Nanobody replacements against cobalt-precorrin 5A hydrolase

The nanobody covered a largely nonpolar surface of cobalt-precorrin 5A hydrolase from an unclassified Pseudomonas, made of a helix, the loop following it and a neighboring stretch with some charged side chains. All structures and outcomes here were computed, so they describe predicted interfaces and no measured affinity.

Target sequence, possibly one domain of the protein: MIVIGIGCRRHCVVGALRELLALALVQCPGQVPRGLASHRLKANEPALLALADELRLPLFTYDSPALAHLHPRLTHHSAITLERTGCAGVAESAALAHCEYLTGQPALLRVARIANGQATLAIAQGTP

Starting nanobody: EVQLVESGGGLVQAGGSLRLSCVASGITVEKAYLAWYRQPPGNERDWVATIFFGYTKYADSVKGRFTVSRDNAKNTLYLQMNSLEPEDTATYYCWDLFNRIWGQGTLVTVSS

Here is the predicted structure of the unmutated complex.
């Protein structure tokens, strides 16, 4: 099972999210997504809600303390993201956090952070 | 209700070609994550190919010989299989990831 973690700027368009998702998710044959995850600040982001609806997946959000302890496990660290959210990498940390919440076990990054001009995306995988 | 119906299987000589179809209802193939899997006799299902929006990916064993595509107007997913080998003998299944639905399968037999 996998979790899709997403970070995005304000006013991100859903097409930018779909582009990253398609690139990442085709790398995960045989894995079933259980949801989208992001930072609490993005709980009402229209593009993220639209994507969740389109994919028929729930959206889960995490506050900065819940994501911050995952900082040493990230493959990419953003000073701007850290300043804005208290977390150095929203996509990777949200994916890991939610995957570990669902399984109760450590998760792995199946797809490390990818980005475009509007968004970032990562995929975490839970092992049985 | 989401349904996937495969067709186009049959008996073919090694080196031949065959095109499989997967007609979908209850979803729009243009926006779906769709894949082909195959199950050789007495074995587990193996991933073959995936299409999601403009992206495709293939198992190494079929790369260069098989092509996945879709026709959005007919709401149909295709698998074009060229240079078929006896090892390609299997029941081929269409899979919709987000609805977690399998088709019933279509049998392909490749004779020596």
């Amino acid at each position: 099972m996998i979790v899709i973690g997403i970070g995005c700027r304000r006013h991100c368009v859903v097409g930018a999210l779909r582009e990253l998702l398609a690139l990442a998710l085709v790398q995960c044959p045989g894995q079933v997504p259980r949801g989208l995850a992001s930072h609490r600040l993005k709980a009402n982001e229209p593009a993220l809600l639209a994507l969740a609806d389109e994919l028929r997946l729930p959206l889960f959000t995490y506050d900065s303390p819940a994501l911050a302890h995952l900082h040493p496990r990230l493959t990419h660290h953003s000073a701007i993201t850290l300043e804005r959210t208290g977390c150095a990498g929203v996509a990777e940390s949200a994916a890991l956090a939610h995957c570990e919440y669902l399984t109760g076990q450590p998760a792995l990054l199946r797809v490390a952070r990818i980005a475009n001009g509007q968004a970032t995306l990562a995929i975490a995988q839970g092992t049985p | 209700e989401v349904q996937l119906v495969e067709s186009g299987g049959g008996l073919v000589q090694a080196g031949g070609s065959l095109r499989l179809s997967c007609v979908a209802s209850g979803i729009t193939v243009e926006k779906a994550y769709l894949a082909w899997y195959r199950q050789p006799p007495g074995n587990e299902r193996d991933w073959v190919a995936t299409i999601f929006f403009g992206y495709t990916k293939y198992a190494d064993s079929v790369k260069g010989r098989f092509t996945v595509s879709r026709d959005n107007a007919k709401n149909t997913l295709y698998l074009q299989m060229n240079s078929l080998e006896p090892e390609d003998t299997a029941t081929y299944y269409c899979w919709d990831l987000f609805n977690r639905i399998w088709g019933q399968g279509t049998l392909v037999t490749v004779s020596s």

Numbering runs sequentially along each chain, with no antibody scheme. The nanobody's CDR2 residues F52, F53 and Y55, with Y33 from CDR1, lay along the target helix between R18 and V26. Framework residues W47 and Y37 met the target loop at P29 and G30, while CDR3 residues 97 to 100 reached the target's L25, V32, P33, L55 and R56. Each round made replacements in the working design, the best so far, and was compared with it.

Round 1. F53D made binding far less likely, by the model. The CDR2 phenylalanine had rested against the target's R18 and A22, and the variant had no reliable pose. Aspartate might in principle pair with the arginine, but it is short and costly to bury, and probably could not substitute for a broad nonpolar ring.

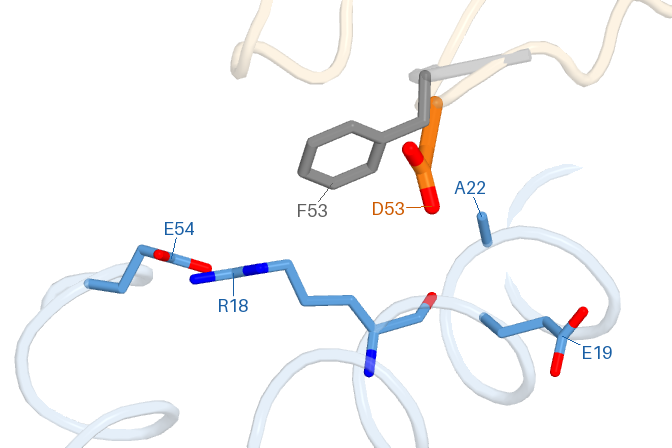
F53D laid onto the earlier pose near target R18, E19, A22 and E54, with the old side chain gray, the new one orange and target residues blue. In every panel, a dashed line is a polar contact in that particular model; a bond that most other predictions lack is treated as absent in the text.

Round 2. With F53V and L97V, the nanobody was predicted to bind far worse, and could not be placed with confidence. F53 had covered the target's R18 and A22, and L97 in CDR3 had sat against L25, V32 and P33. Valine kept both positions nonpolar but shortened their reach. Either loss could have been responsible.

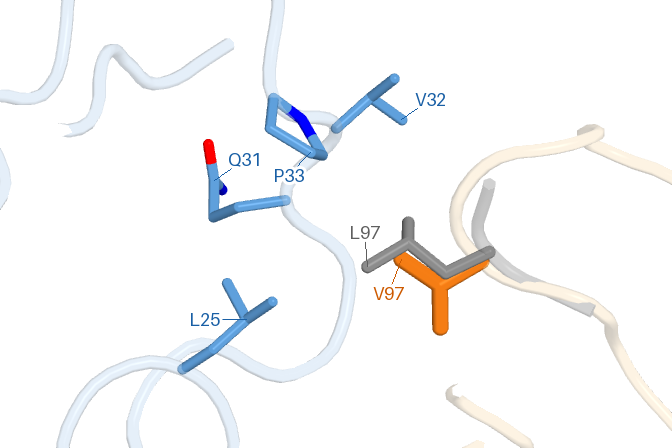
L97V laid onto the earlier pose, beside target L25, Q31, V32 and P33.

Round 3. The pair Y55F and L97V was computed to be very unfavorable, leaving no dependable complex. Y55 in CDR2 had lain on the target's A22, L23 and V26, with no hydrogen bond evident. Phenylalanine removed only its hydroxyl, so suspicion fell more on the shortened side chain at 97, though the two effects were not separated.

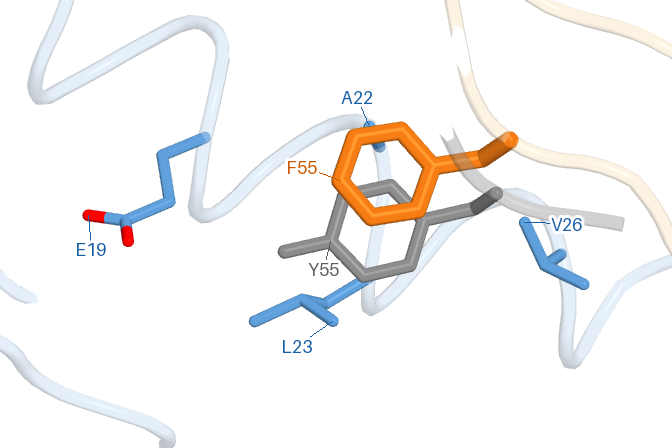
Y55F beside target E19, A22, L23 and V26.

Round 4. L97Y with N99R gave a nanobody predicted to bind much more weakly, with no settled pose. Tyrosine brought a larger, partly polar ring to the leucine's place by the target's V32 and P33. The CDR3 asparagine had hydrogen-bonded to the target's R56, where arginine would bring like charges together. Crowding and repulsion were both plausible.

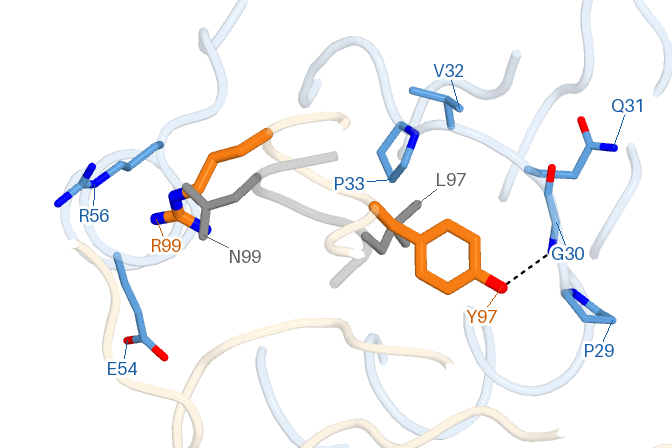
L97Y and N99R with target P29 through P33, E54 and R56.

Round 5. L97F and F98M together were predicted to bind far worse. These CDR3 neighbors had shared the target's L25 and P33, with F98 also reaching L55. Both new side chains were hydrophobic, yet no convincing pose emerged, which suggested that shape mattered at one or both positions.

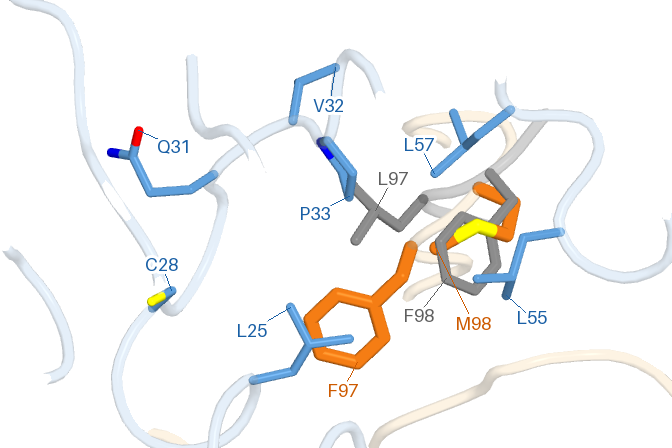
L97F and F98M among target L25, V32, P33, L55 and L57.

Round 6. F52R was computed to be strongly unfavorable. The CDR2 ring had covered L21, A22 and L25 on the target helix, and the model could not confidently dock the variant. This nonpolar patch probably offered nothing to compensate for burying a charge.

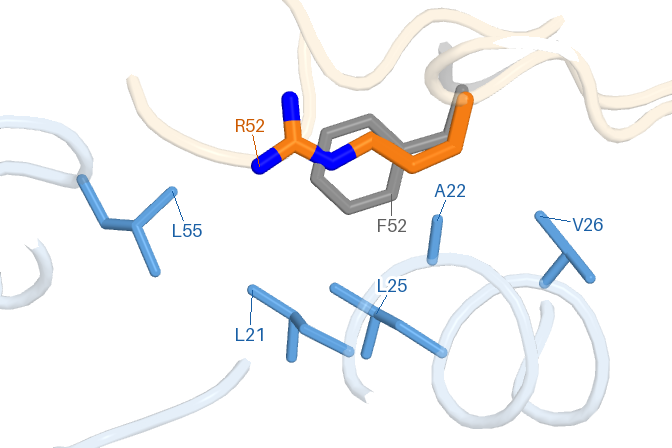
F52R laid onto the earlier pose, against target L21, A22, L25, V26 and L55.

Round 7. Y33R combined with Y55T was much less likely to bind, by the model, and its pose was unresolved. Y33 had both hydrogen-bonded to the backbone of the target's L25 and pressed against L25 and V26. Arginine would struggle to reproduce that arrangement, while threonine put a small polar group by A22, L23 and V26. Neither replacement was tested alone.

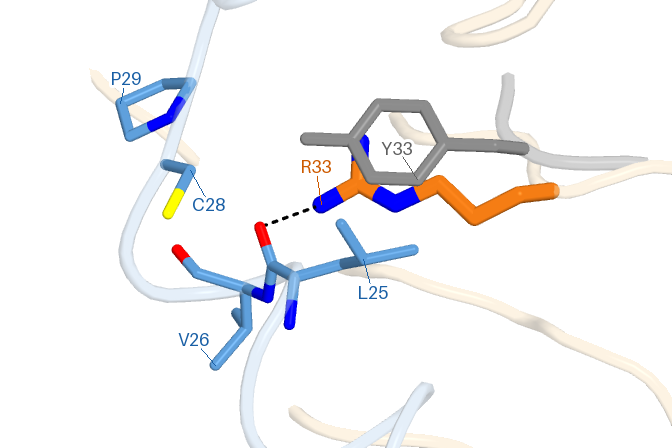
Y33R beside target L25, V26, C28 and P29.

Round 8. With K57R and N99D, the nanobody was predicted to bind more tightly, and this became the working design. In CDR2, the lysine had only grazed the target's V26 and Q27, whereas arginine settled against them. In CDR3, the hydrogen bond from N99 to the target's R56 became a salt bridge from D99, adding opposite charge at almost the same size. Either change could have contributed.

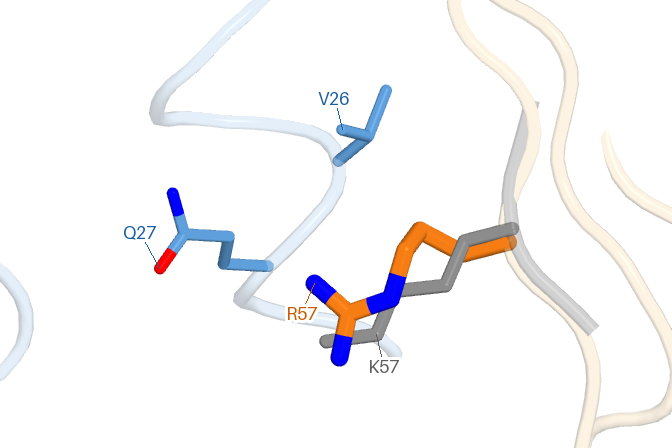
K57R next to target V26 and Q27.

Round 9. F53W with R57A left predicted binding about the same, and the working design stood. Tryptophan kept the phenylalanine's contacts with the target's R18 and A22 and extended to L21, L51, E54 and L55. Alanine held V26 but gave up Q27, and the nanobody's Y33 and Y55 both came away from V26. The gains and losses may have cancelled.

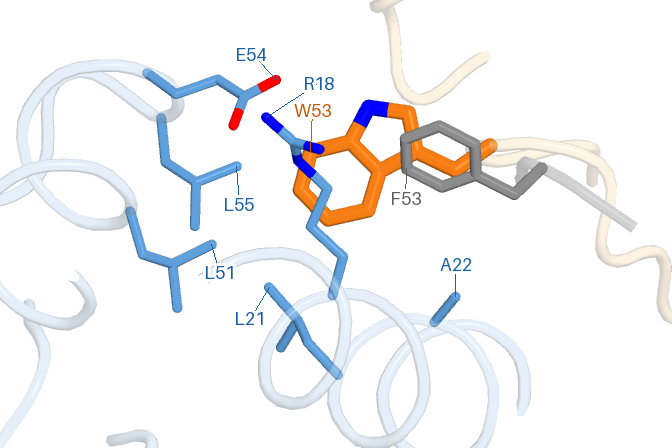
F53W among target R18, L21, A22, L51, E54 and L55.

Round 10. L97V and R100Q were computed to be highly unfavorable together, with no trustworthy pose. In the working design, R100 of CDR3 hydrogen-bonded to the backbone of the target's P33, which the shorter glutamine might not reach. Valine again trimmed the side chain facing L25, V32 and P33, so the cause remained ambiguous.

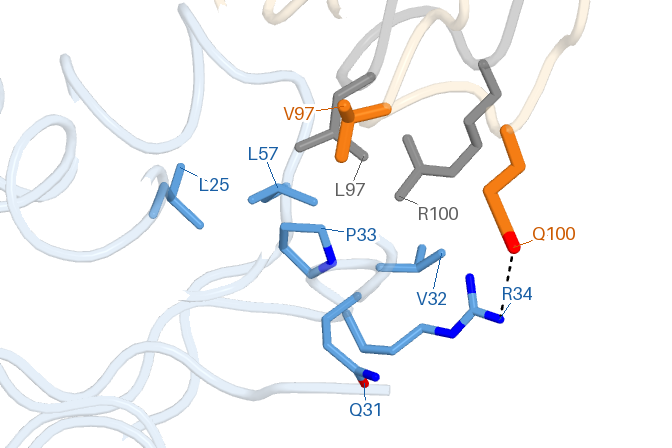
L97V and R100Q with target L25, V32, P33, R34 and L57.

Round 11. R57A alone made no appreciable difference to predicted binding and was not kept. Alanine still touched the target's V26, and losing Q27 appeared to cost little. The long arginine therefore seemed dispensable, pointing to D99 as the likelier source of the gain in round 8.

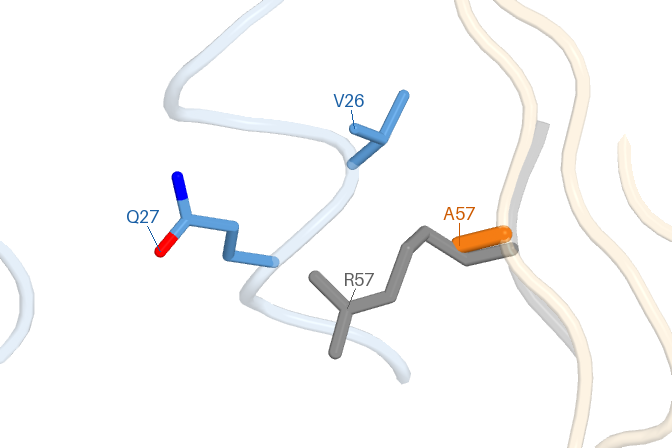
R57A beside target V26 and Q27.

Round 12. R57K with L97V was predicted to bind much worse, and no reliable pose was found. The arginine had lain on the target's V26 and Q27, but lysine merely restored the starting residue at a position that also accepted alanine. That implicated L97V, common to several poor variants. Valine was probably too short to fill the space by L25, V32 and P33.

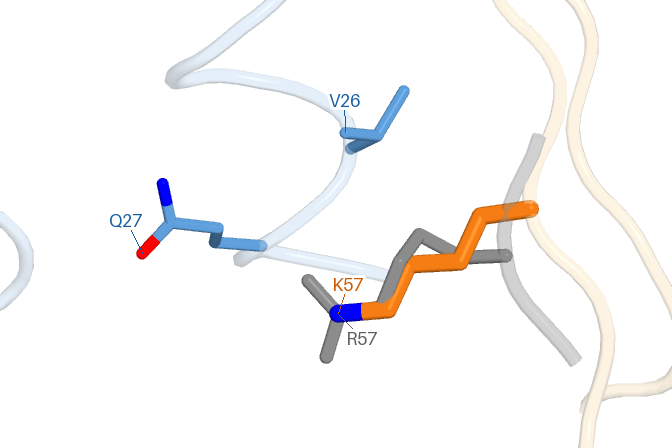
R57K beside target V26 and Q27.

Round 13. F98W plus D99T made binding far less likely, by the model, which gave no firm placement. Tryptophan enlarged the ring fitted among the target's L25, P33 and L55, while threonine removed the charge paired with R56. A poor fit, the lost salt bridge or both could have accounted for it.

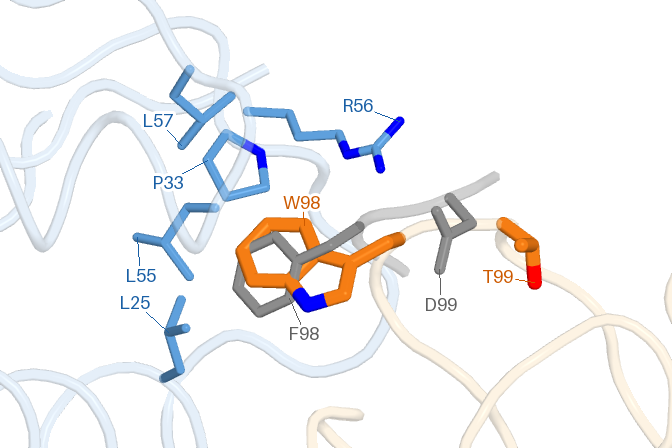
F98W and D99T near target L25, P33, L55, R56 and L57.

Round 14. The variant carrying Y33M and D99W was predicted to bind far more weakly and lacked a credible pose. Methionine had no hydroxyl to offer the backbone of the target's L25, and tryptophan put neutral bulk where aspartate had met R56. Polar anchors in CDR1 and CDR3 were removed at once, so their separate worth stayed unknown.

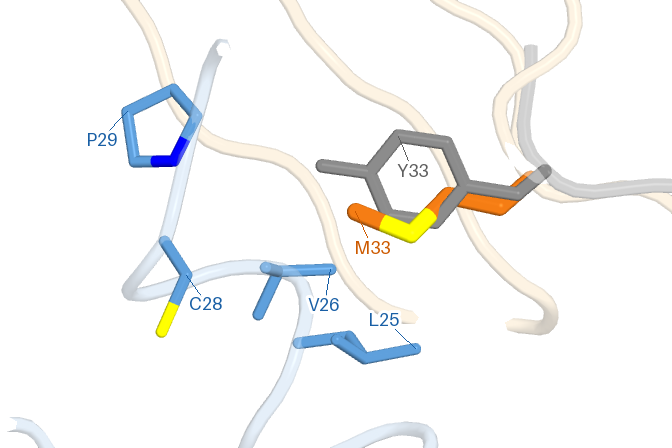
Y33M beside target L25, V26, C28 and P29.

Round 15. Y55V with R57A was predicted to bind better, and both were carried forward. Valine touched the same target residues as tyrosine, A22, L23 and V26, while alanine kept V26 and released Q27. The nanobody's R100 lost its hydrogen bond to the P33 backbone. Since R57A alone had been neutral, the gain was attributable to Y55V in this setting. A compact side chain may have sat more easily on the helix, though the contacts did not reveal why.

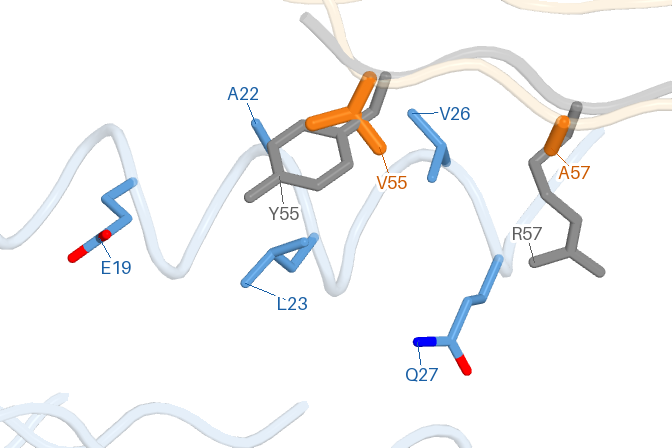
Y55V and R57A along target E19, A22, L23, V26 and Q27.

Round 16. F53W was computed to be favorable and joined the working design. The larger ring retained the target's R18 and A22 and added L21, E54 and L55, spanning both helical stretches. In round 9 it had brought no net gain alongside the nanobody's Y55, and contacts with V26 had been lost. This time those held, suggesting that the smaller V55 let the tryptophan settle without disturbing its neighbors.

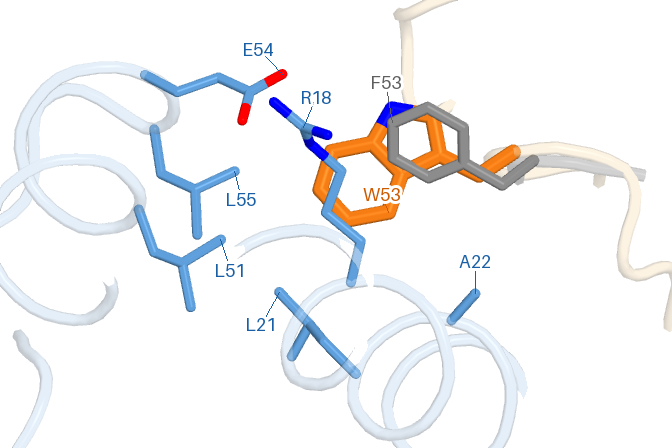
F53W among target R18, L21, A22, L51, E54 and L55.

Round 17. F52W was predicted to bind more weakly and was set aside. It kept the phenylalanine's contacts with the target's L21, A22 and L25 and reached L55, but the neighboring W53 lost L21, E54 and L55. The adjacent tryptophans appeared to compete for the same space.

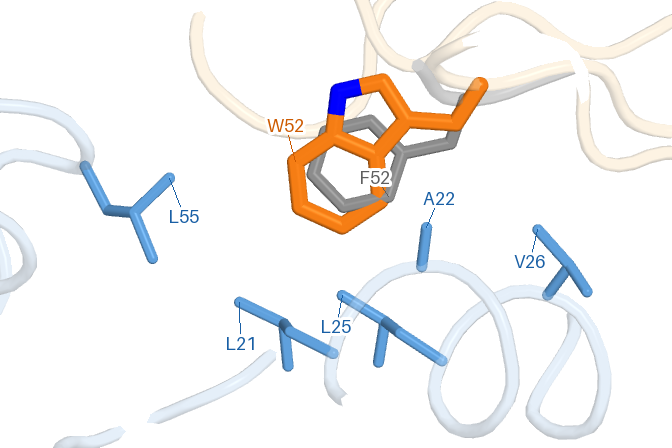
F52W against target L21, A22, L25, V26 and L55.

Round 18. A57N with F98T was predicted to bind far worse. Asparagine added a hydrogen bond to the backbone of the target's V26. F98 had by then been touching L25, P33, L55 and L57, with a backbone hydrogen bond to R56; threonine lost L25 and bonded to the L55 backbone instead. The pose shifted, bringing the nanobody's F52 onto L55 and R100 onto V32, but costing Y33 its hydrogen bond, T50 its contact with V26 and W53 its contact with L21. Removing the ring was a plausible cause, though it was not isolated.

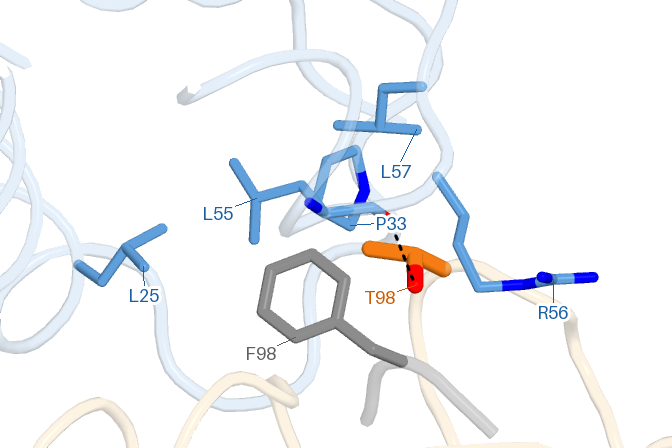
F98T with target L25, P33, L55, R56 and L57.

Round 19. F98L alone was computed to be strongly unfavorable. Leucine kept only the target's L55, losing L25, P33, L57 and the backbone hydrogen bond to R56. Being hydrophobic was evidently not enough here, and the flat phenyl ring was probably needed to span these residues.

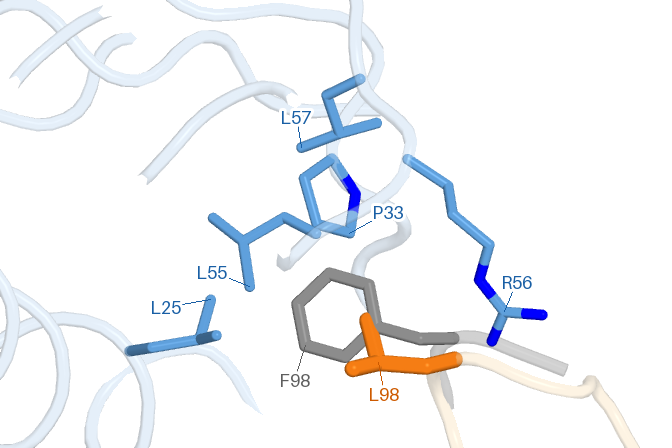
F98L with target L25, P33, L55, R56 and L57.

The best design overall came from round 16 and carried F53W, Y55V, K57A and N99D. It was predicted to bind far better than the starting nanobody, with a confidently modelled interface.

Final nanobody: EVQLVESGGGLVQAGGSLRLSCVASGITVEKAYLAWYRQPPGNERDWVATIFWGVTAYADSVKGRFTVSRDNAKNTLYLQMNSLEPEDTATYYCWDLFDRIWGQGTLVTVSS

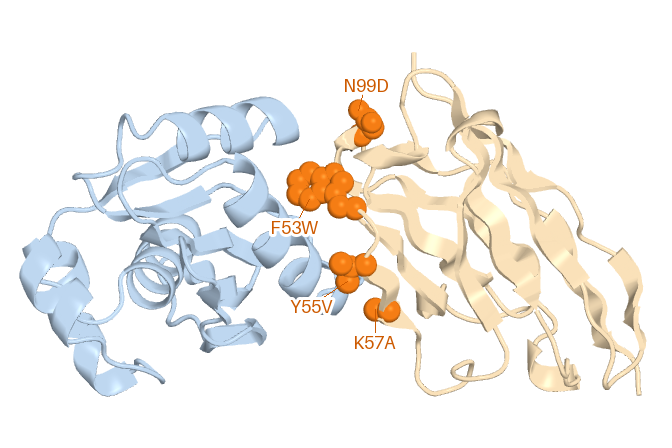
The final complex, with the target pale blue, the nanobody pale orange and side chains that differ from the start as orange spheres.

Against this target, the predictions favored closely fitted nonpolar side chains with a few polar anchors. Along the first helix, they favored the nanobody's F52 over the target's L21, A22 and L25, with W53 reaching from R18 to E54 and L55, provided position 55 held a compact valine. Alanine sufficed at 57. In CDR3, they favored phenylalanine at 98 among the target's L25, P33, L55 and L57, leucine at 97 against V32 and P33, and aspartate at 99 opposite R56, although the replacements at 97 and 99 were only tested in pairs. The nanobody's Y33 and Y37 supplied hydrogen bonds to the target backbone at L25 and G30, and W47 covered P29; of these, only Y33 was varied, and never alone.

The predictions argued against arginine at 52, aspartate at 53, adjacent tryptophans at those positions, and leucine in place of the ring at 98. Every variant that altered L97 or Y33 also fared badly, making both worth preserving. Extra contacts did not pay in the model when they came at the expense of those made by neighboring residues.